Substitutions in an antibody Fv modelled against a DUF6434 domain

The target was a DUF6434 domain-containing protein from Hyphomicrobiales, possibly represented here by a single domain.

Target sequence: MNAFDWHADPISWATPITKSYRNTQNVRRYFTRECGDTFRFDRSFMAWLKDGREKTMRDAADEWIRRQAEKRKA

Starting Fv: VH: QVQLQQSGAELMKPGASVKISCKATGYTFTRDFMEWVKQRPGHGLEWIGEINPYSGKANYNEKFKGKATFTADTSSNTAYMQLSSLTSEDSAVYYCARLDSYEPGGKFYWGQGTSVTVSS VL: DIKMTQSPSSMYASLGERVTITCKASQDIVIFLSWFQQKPGKSPKTLIYRTSNLADGVPSRFSGSGSGQDYSLTISSLEYEDMGIYYCLQTFSKPWTFGSGTKLEIK

A model of the two together, with the target as the first chain:
Amino acid sequence: MNAFDWHADPISWATPITKSYRNTQNVRRYFTRECGDTFRFDRSFMAWLKDGREKTMRDAADEWIRRQAEKRKA
Amino acid sequence: QVQLQQSGAELMKPGASVKISCKATGYTFTRDFMEWVKQRPGHGLEWIGEINPYSGKANYNEKFKGKATFTADTSSNTAYMQLSSLTSEDSAVYYCARLDSYEPGGKFYWGQGTSVTVSS
Amino acid sequence: DIKMTQSPSSMYASLGERVTITCKASQDIVIFLSWFQQKPGKSPKTLIYRTSNLADGVPSRFSGSGSGQDYSLTISSLEYEDMGIYYCLQTFSKPWTFGSGTKLEIK
């Protein structure tokens, strides 16, 4: 399997989050598209995203949205 | 242009198995999940599950576990759903669908449907 | 499973009328709701995803809104081509579940 280029390769829902993941402008554009302009690479979210458990970029976008919805309830 | 071309109608006997194909063109097959949906008259639409063509990993609606099995062949850009131990309850139109997440304002793309008829 | 209650089950409307179709989820689905249109003998066509995002190629007279458990699809000015059955789909929690559909007829 060729290494995914987080700087240049298209990111979609099916894209696995692997050990090569990096917070690039390409990744920021993906999250902004999926989550809106309020998306931030915050410390808590990034710790979850990089925790080594199997997940895709769809899982990551959905988790951010869930976290923002929970904050509004508090 | 994105197209999902499904295999043709199937007339099956109870107890048999059937494999429906969904050939994808016009996008990078491994970038989006492939969804499978069942439609029977009077029962609306039911989500059967999905497969990630990049990893080969599938997620199934519990109702269809043991009934449906998904595979994907990245060399032919074709997704497959196998239905086992067919009964009259499996008579339906089955769709594959790609939920495009790649571009803002993305268009969800549906196959044309595959009619499966199970008769004694 | 999350139950999607779609209303009305059928309706008649005139050309040019404003039409609203609703879906209520049995629990908070945040914004994870899509709308589809299906014409007789055809496969479904995606109209809206994530509550309010219009799918490419869908006329601007379609719009979606909602949050939490309550969601709406609105057609601002009904056209003949809008006849068909409309379905909502929640994608918040698996299994993903559809509403039962709304048959829209034009008189």
């Amino acid at each position: 399997m060729n290494a995914f280029d987080w700087h240049a390769d298209p990111i979609s829902w099916a894209t696995p989050i692997t050990k090569s993941y990096r917070n690039t402008q390409n990744v920021r554009r993906y999250f902004t598209r999926e989550c809106g302009d309020t998306f931030r690479f915050d410390r808590s979210f990034m710790a979850w995203l990089k925790d080594g458990r199997e997940k895709t970029m769809r899982d990551a976008a959905d988790e951010w949205i869930r976290r923002q919805a929970e904050k509004r309830k508090a | 242009q994105v197209q999902l071309q499904q295999s043709g109608a199937e007339l099956m006997k109870p107890g048999a198995s059937v494999k429906i194909s969904c050939k994808a063109t016009g996008y990078t097959f491994t970038r989006d999940f492939m969804e499978w949906v069942k439609q029977r008259p009077g029962h609306g639409l039911e989500w059967i599950g999905e497969i990630n063509p990049y990893s080969g990993k599938a997620n199934y609606n519990e109702k269809f576990k043991g009934k449906a099995t998904f595979t994907a062949d990245t060399s032919s850009n074709t997704a497959y759903m196998q239905l086992s131990s067919l009964t009259s309850e499996d008579s339906a139109v089955y769709y594959c669908a790609r939920l495009d997440s790649y571009e803002p304002g993305g268009k969800f793309y549906w196959g044309q449907g595959t009619s499966v008829t199970v008769s004694s | 499973d999350i139950k999607m209650t779609q209303s009305p089950s059928s309706m008649y409307a005139s050309l040019g009328e404003r039409v609203t179709i609703t879906c209520k989820a049995s629990q908070d689905i945040v914004i994870f709701l899509s709308w589809f249109q299906q014409k007789p003998g055809k496969s479904p066509k995606t109209l809206i995803y994530r509550t309010s995002n219009l799918a490419d190629g869908v006329p601007s007279r379609f719009s979606g809104s909602g949050s939490g458990q309550d969601y709406s699809l609105t057609i601002s000015s009904l056209e003949y081509e809008d006849m068909g059955i409309y379905y909502c789909l929640q994608t918040f929690s698996k299994p993903w579940t559809f509403g039962s559909g709304t048959k829209l007829e034009i008189k």

The site combined loop residues, including Ser12, Trp13, Ala14, Pro16, Glu54 and Thr56, with helical ones, including Arg33, Glu34 and a stretch from Arg58 to Lys73. Binder residues carry the prefix H: (heavy chain) or L: (light chain), unprefixed residues belong to the target, and numbering is sequential along each chain. All structures and effects described here were predicted by modelling and remain unverified by experiment. Each variant was made from, and compared with, the best design so far, termed the working design.

The first substitution, H:R31D, was predicted to render the binder less potent. In CDR-H1, H:Arg31 had rested against Ser12 and used its backbone to hydrogen bond with Ser12 and Ala14. Aspartate shortened the side chain and reversed its charge, and the variant could not be placed reliably on the target. The starting design was retained.

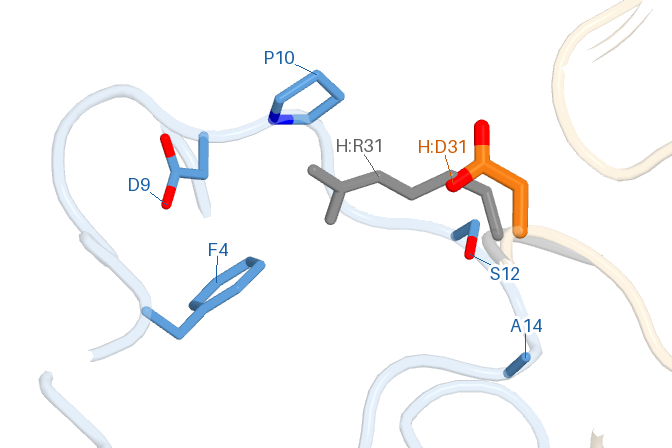
H:R31D near Pro10, Ser12 and Ala14, with the old side chain in gray, the new one in orange and target residues in blue. These views use one predicted model apiece and draw its polar contacts as dashes; the discussion ignores those that don't recur across predictions.

Relative to the working design, H:L99Q made the Fv a far better predicted binder. Leucine and glutamine at this CDR-H3 position both lay against Trp13, so the contacts did not explain the gain. Glutamine may have suited a polar neighbourhood while still covering the indole ring. The substitution was carried forward.

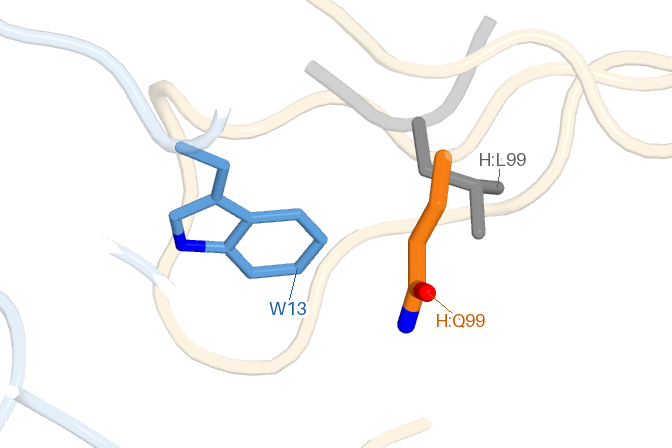
H:L99Q beside Trp13.

On this new background, H:R31D appeared to impair modelled binding severely. The arginine had still been holding Ser12 and Ala14, and with aspartate the binding mode again became uncertain. Since the hydrogen bonds came from the backbone, the side chain presumably acted indirectly, through packing or charge.

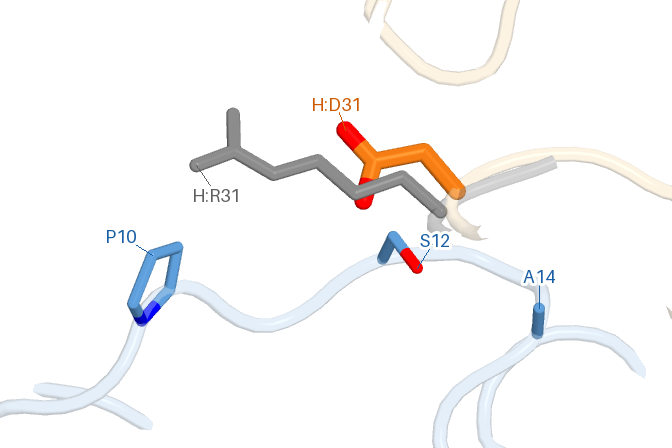
H:R31D near Pro10, Ser12 and Ala14.

The predicted effect of H:F33Q + L:K94F on binding was strongly negative. H:Phe33 in CDR-H1 had packed against Trp13, Ala14, Thr56 and Arg58, while L:Lys94 in CDR-L3 had sat near the like charge of Arg58. No dependable complex emerged, so any relief of that repulsion was not enough, although the two changes could not be separated.

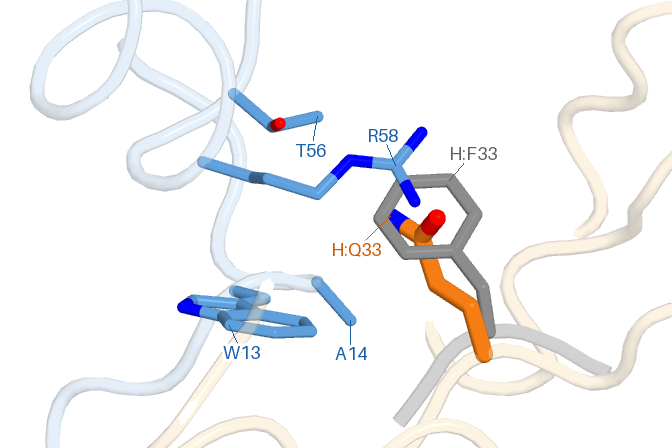
H:F33Q laid onto the earlier pose, with Trp13, Ala14, Thr56 and Arg58.

With H:N52L, the modelled complex seemed much more loosely bound. H:Asn52 in CDR-H2 had fitted against Ala14 and hydrogen bonded to its backbone. Leucine is similar in size but cannot make that bond, which may be why the variant found no settled position.

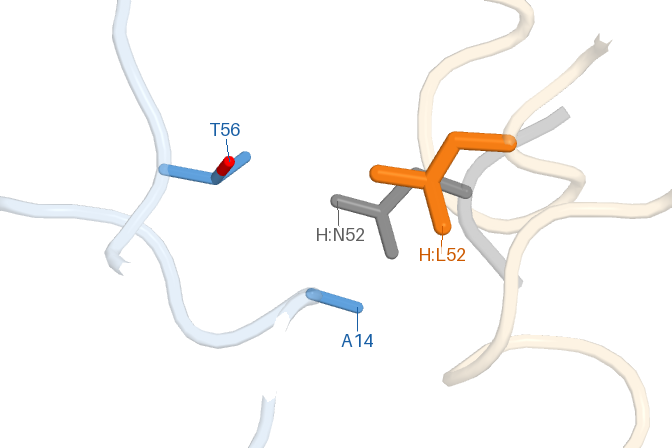
H:N52L near Ala14 and Thr56.

The next change was H:F33H + L:D28S, and the predicted hold on the target was far looser. Histidine put a smaller, more polar ring where phenylalanine had spanned Trp13 to Arg58, and serine removed the charge with which L:Asp28 in CDR-L1 had formed a salt bridge to Lys73. The placement was unreliable, and either change could have contributed.

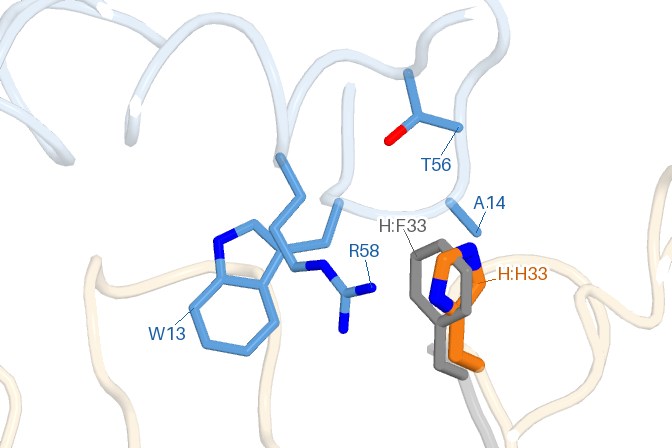
H:F33H laid onto the earlier pose, with Trp13, Ala14, Thr56 and Arg58.

H:F33I alone was expected to render the binder far less potent. Isoleucine preserved hydrophobicity, yet the packing against Trp13, Ala14, Thr56 and Arg58 gave way to an ill-defined complex. The position therefore seemed to need the breadth of a flat ring, which can also lie favorably against an arginine.

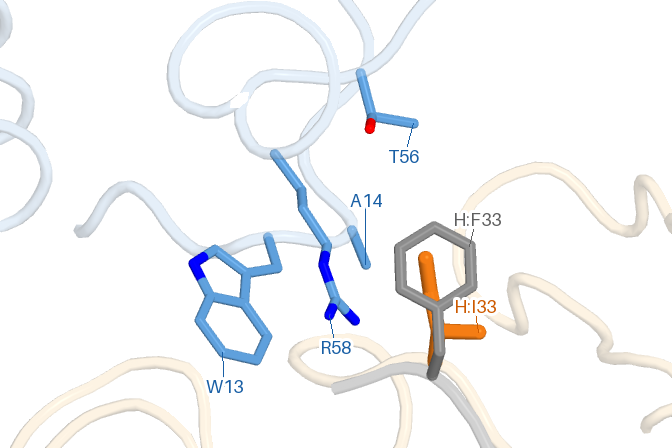
H:F33I among Trp13, Ala14, Thr56 and Arg58.

Compared with the working design, H:D100S gave a better predicted binder. Both residues only grazed Trp13, but the neighbouring H:Ser101 gained contact with Ser12. The benefit was probably indirect, with removal of the charge perhaps letting CDR-H3 settle against the target loop. H:Ser100 joined H:Gln99 in the working design.

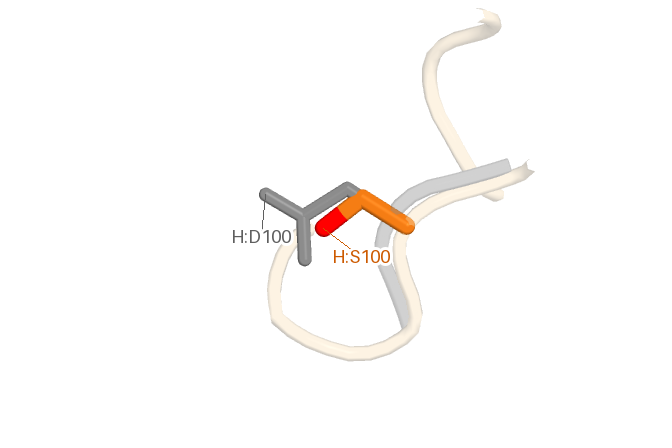
H:D100S, with no target residue close enough to be drawn.

H:R31D + H:E103R appeared to have little effect on predicted binding. This time H:Asp31 kept the backbone bonds to Ser12 and Ala14, although the arginine's contact with Pro10 was gone. H:Arg103 in CDR-H3 lay against Arg33, whereas the glutamate had only skimmed Trp13 and Glu34. H:Tyr54 gained contact with Ala14, and H:Ser101 left Ser12. Arginine at H:31 was thus dispensable in this setting, possibly because of H:Ser100 or H:Arg103. The pair was not adopted.

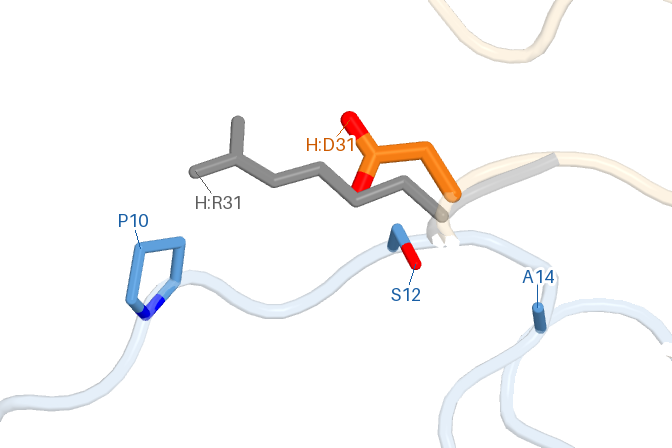
H:R31D near Pro10, Ser12 and Ala14.

The computed effect of H:E103R by itself was neutral. The glutamate's marginal contacts were replaced by an arginine with no consistent partner. L:Arg50 in CDR-L2 gained a salt bridge to Glu34 while H:Ser101 lost its contact with Ser12, changes that may have offset each other. The working design stayed as it was.

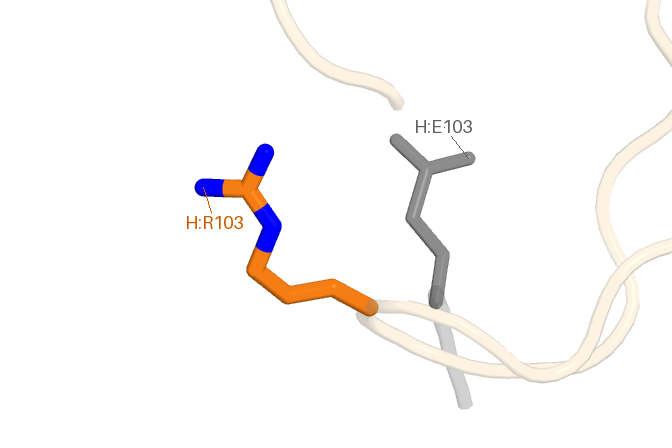
H:E103R, with no target residue close enough to be drawn.

With H:F33R + L:D28S, the predicted complex seemed far more loosely bound, and its geometry was uncertain. The pair removed both the phenyl ring and the salt bridge to Lys73. Arginine would also have brought a positive charge next to Arg58, though its own share of the loss was not isolated.

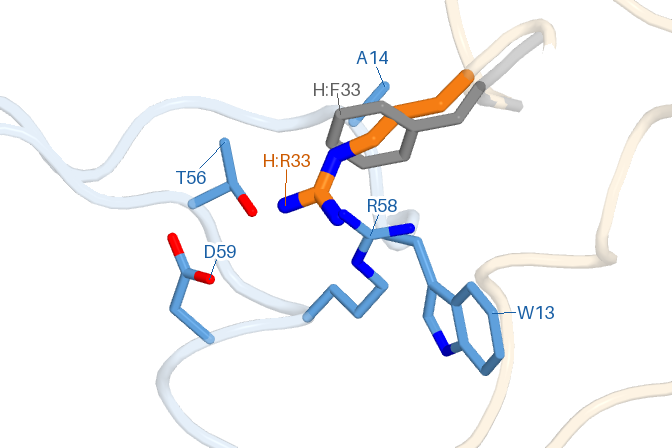
H:F33R laid onto the earlier pose, with Trp13, Ala14, Thr56, Arg58 and Asp59.

Under H:E50Q, the modelled hold on the target was looser. H:Glu50 in CDR-H2 had formed a salt bridge with Arg58, whereas glutamine, of similar shape but uncharged, made no lasting contact. The bridge from H:Glu35 to Arg58 also disappeared, as did the packing of H:Phe33 on Trp13 and of H:Ser101 on Ser12. A new hydrogen bond from H:Gln99 to Arg58 did not make up for these losses, suggesting that the charge helped organize the surrounding interface.

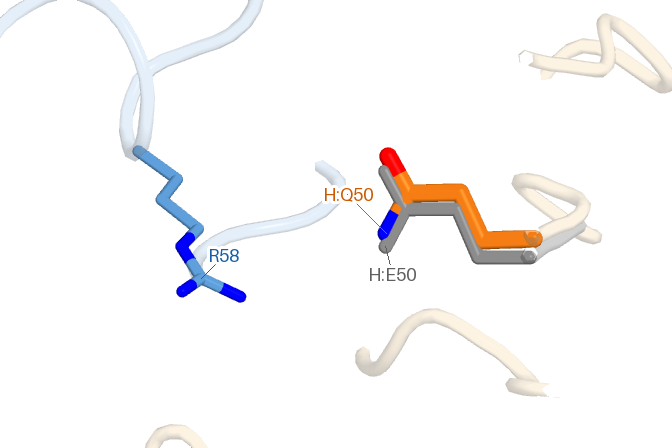
H:E50Q beside Arg58.

H:N52S was predicted to leave the binder less potent. Serine hardly reached Ala14 and lost the hydrogen bond to its backbone, although L:Arg50 gained a salt bridge to Glu34. Taken with the leucine variant, this implied that the position needed both the polarity and the reach of asparagine.

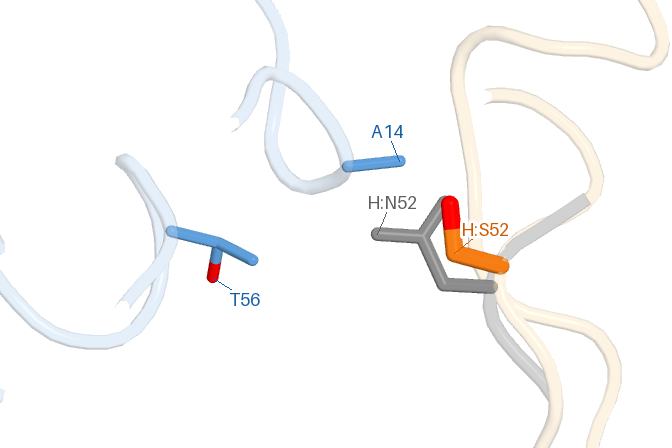
H:N52S near Ala14 and Thr56.

Relative to the working design, H:E103R + H:P104R made the Fv a better predicted binder. The original residues had been at the fringe of the interface. H:Arg103 now packed against Arg33, despite their like charges, and hydrogen bonded through its backbone to Glu34, while H:Arg104 had no stable contact. H:Ser101 gained a hydrogen bond to Glu34, H:Tyr102 came against Trp13, and H:Arg31 added a backbone bond to Trp13. In exchange, H:Arg31 left Pro10, and H:Phe33 left Trp13 and Ala14. Because H:E103R alone had been neutral, H:P104R seemed necessary, perhaps because removing proline let the loop rearrange, but it was never tested singly. Both substitutions were carried forward.

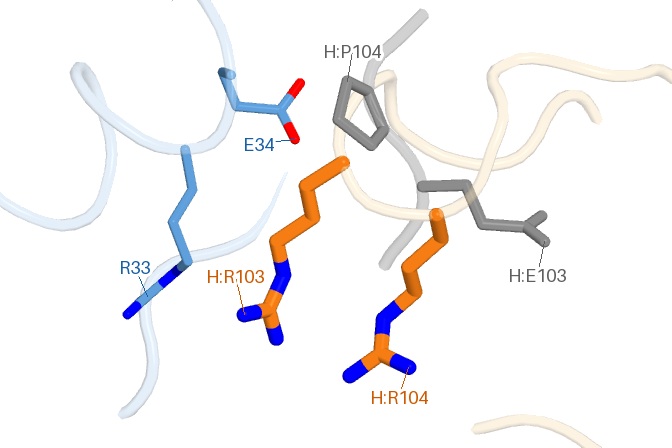
H:E103R + H:P104R near Arg33 and Glu34.

L:D28F appeared to make no real difference to computed binding. The aspartate had bridged to Lys73 but also lay near the negative charge of Glu70, while phenylalanine only brushed Lys73. Attraction and repulsion may have been lost together, or this edge of the site may have mattered little. Aspartate was kept.

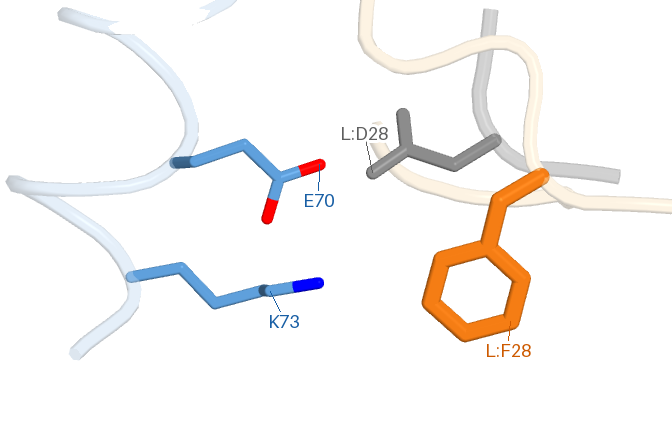
L:D28F near Glu70 and Lys73.

The predicted effect of the reversion H:Q99L was negative. Both residues again packed on Trp13. With leucine, H:Phe33 regained Trp13, L:Trp96 met Arg58, and L:Arg50 bonded to the backbone of Glu34. However, H:Arg31 lost its backbone bond to Trp13, and H:Tyr102 lost both its hydrogen bond and its packing with Asp62. Glutamine, which was retained, may therefore have acted by positioning its neighbours.

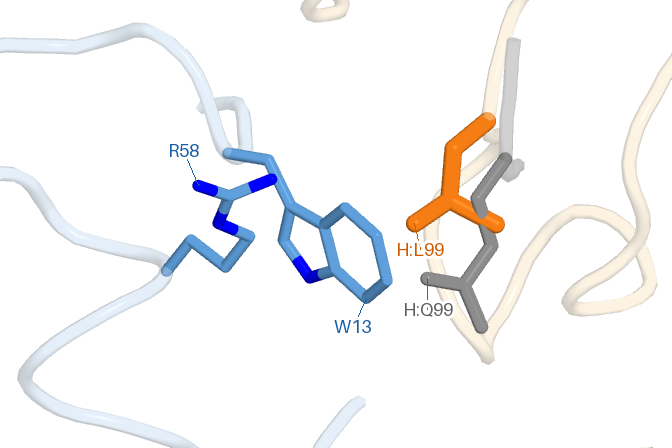
H:Q99L near Trp13 and Arg58.

With L:D28E, the modelled complex seemed about as tightly bound as before. The longer glutamate kept the salt bridge to Lys73 and avoided the close approach to Glu70. That this brought no gain supported a minor role for the position, and the substitution was not adopted.

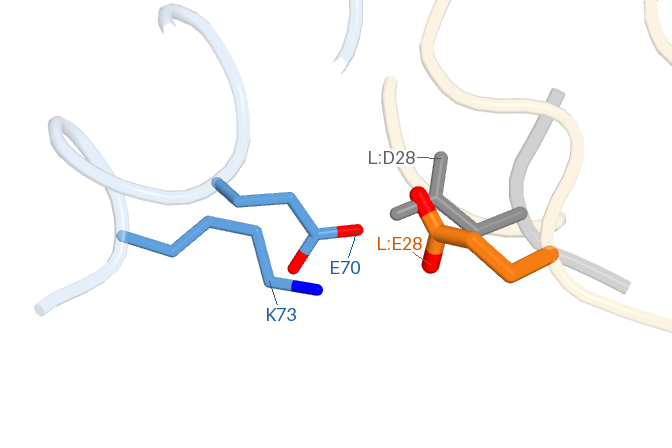
L:D28E near Glu70 and Lys73.

For H:Y54L, the predicted hold on the target was neither tighter nor looser. H:Tyr54 in CDR-H2 had rested on Pro16, and leucine rested on Ala14 instead. One nonpolar contact apparently stood in for the other, and tyrosine was kept.

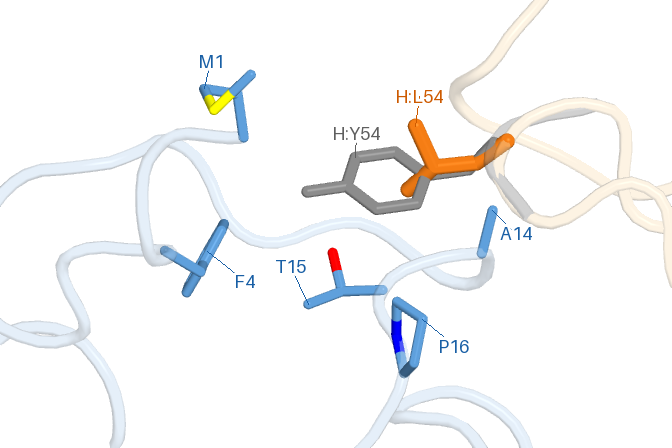
H:Y54L near Phe4, Ala14, Thr15 and Pro16.

The best design overall carried H:L99Q + H:D100S + H:E103R + H:P104R, all in CDR-H3. It had a confidently modelled interface and was predicted to bind far better than the starting Fv.

Final Fv: VH: QVQLQQSGAELMKPGASVKISCKATGYTFTRDFMEWVKQRPGHGLEWIGEINPYSGKANYNEKFKGKATFTADTSSNTAYMQLSSLTSEDSAVYYCARQSSYRRGGKFYWGQGTSVTVSS VL: DIKMTQSPSSMYASLGERVTITCKASQDIVIFLSWFQQKPGKSPKTLIYRTSNLADGVPSRFSGSGSGQDYSLTISSLEYEDMGIYYCLQTFSKPWTFGSGTKLEIK

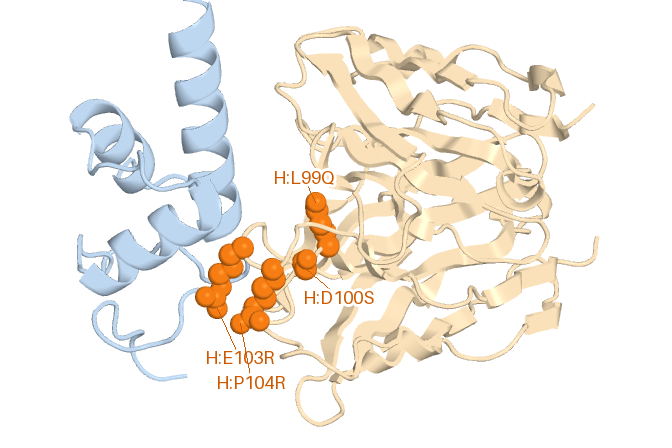
The final complex, with the target in pale blue, the binder in pale orange and side chains that differ from the start as orange spheres.

Taken together, the predictions favored a binder anchored on Arg58 and the loop from Ser12 to Ala14. Arg58 was best met by the phenyl ring of H:Phe33 and the negative charge of H:Glu50, accompanied by H:Glu35. The loop called for hydrogen bonds to its main chain, supplied by the H:Asn52 side chain and the backbone at H:31, where arginine was the safer residue. In CDR-H3, the preference was for glutamine at H:99, serine at H:100 and the paired arginines at H:103 and H:104, an arrangement in which H:Tyr102 reached Trp13, Glu34, Asp62 and Ile65. L:Phe32 and L:Phe92 packed along the helix around Arg66 but were not varied, while L:28 and H:54 tolerated some change. The predictions argued against replacing H:Phe33, neutralizing H:Glu50, shortening H:Asn52 or making it nonpolar, and restoring leucine at H:99.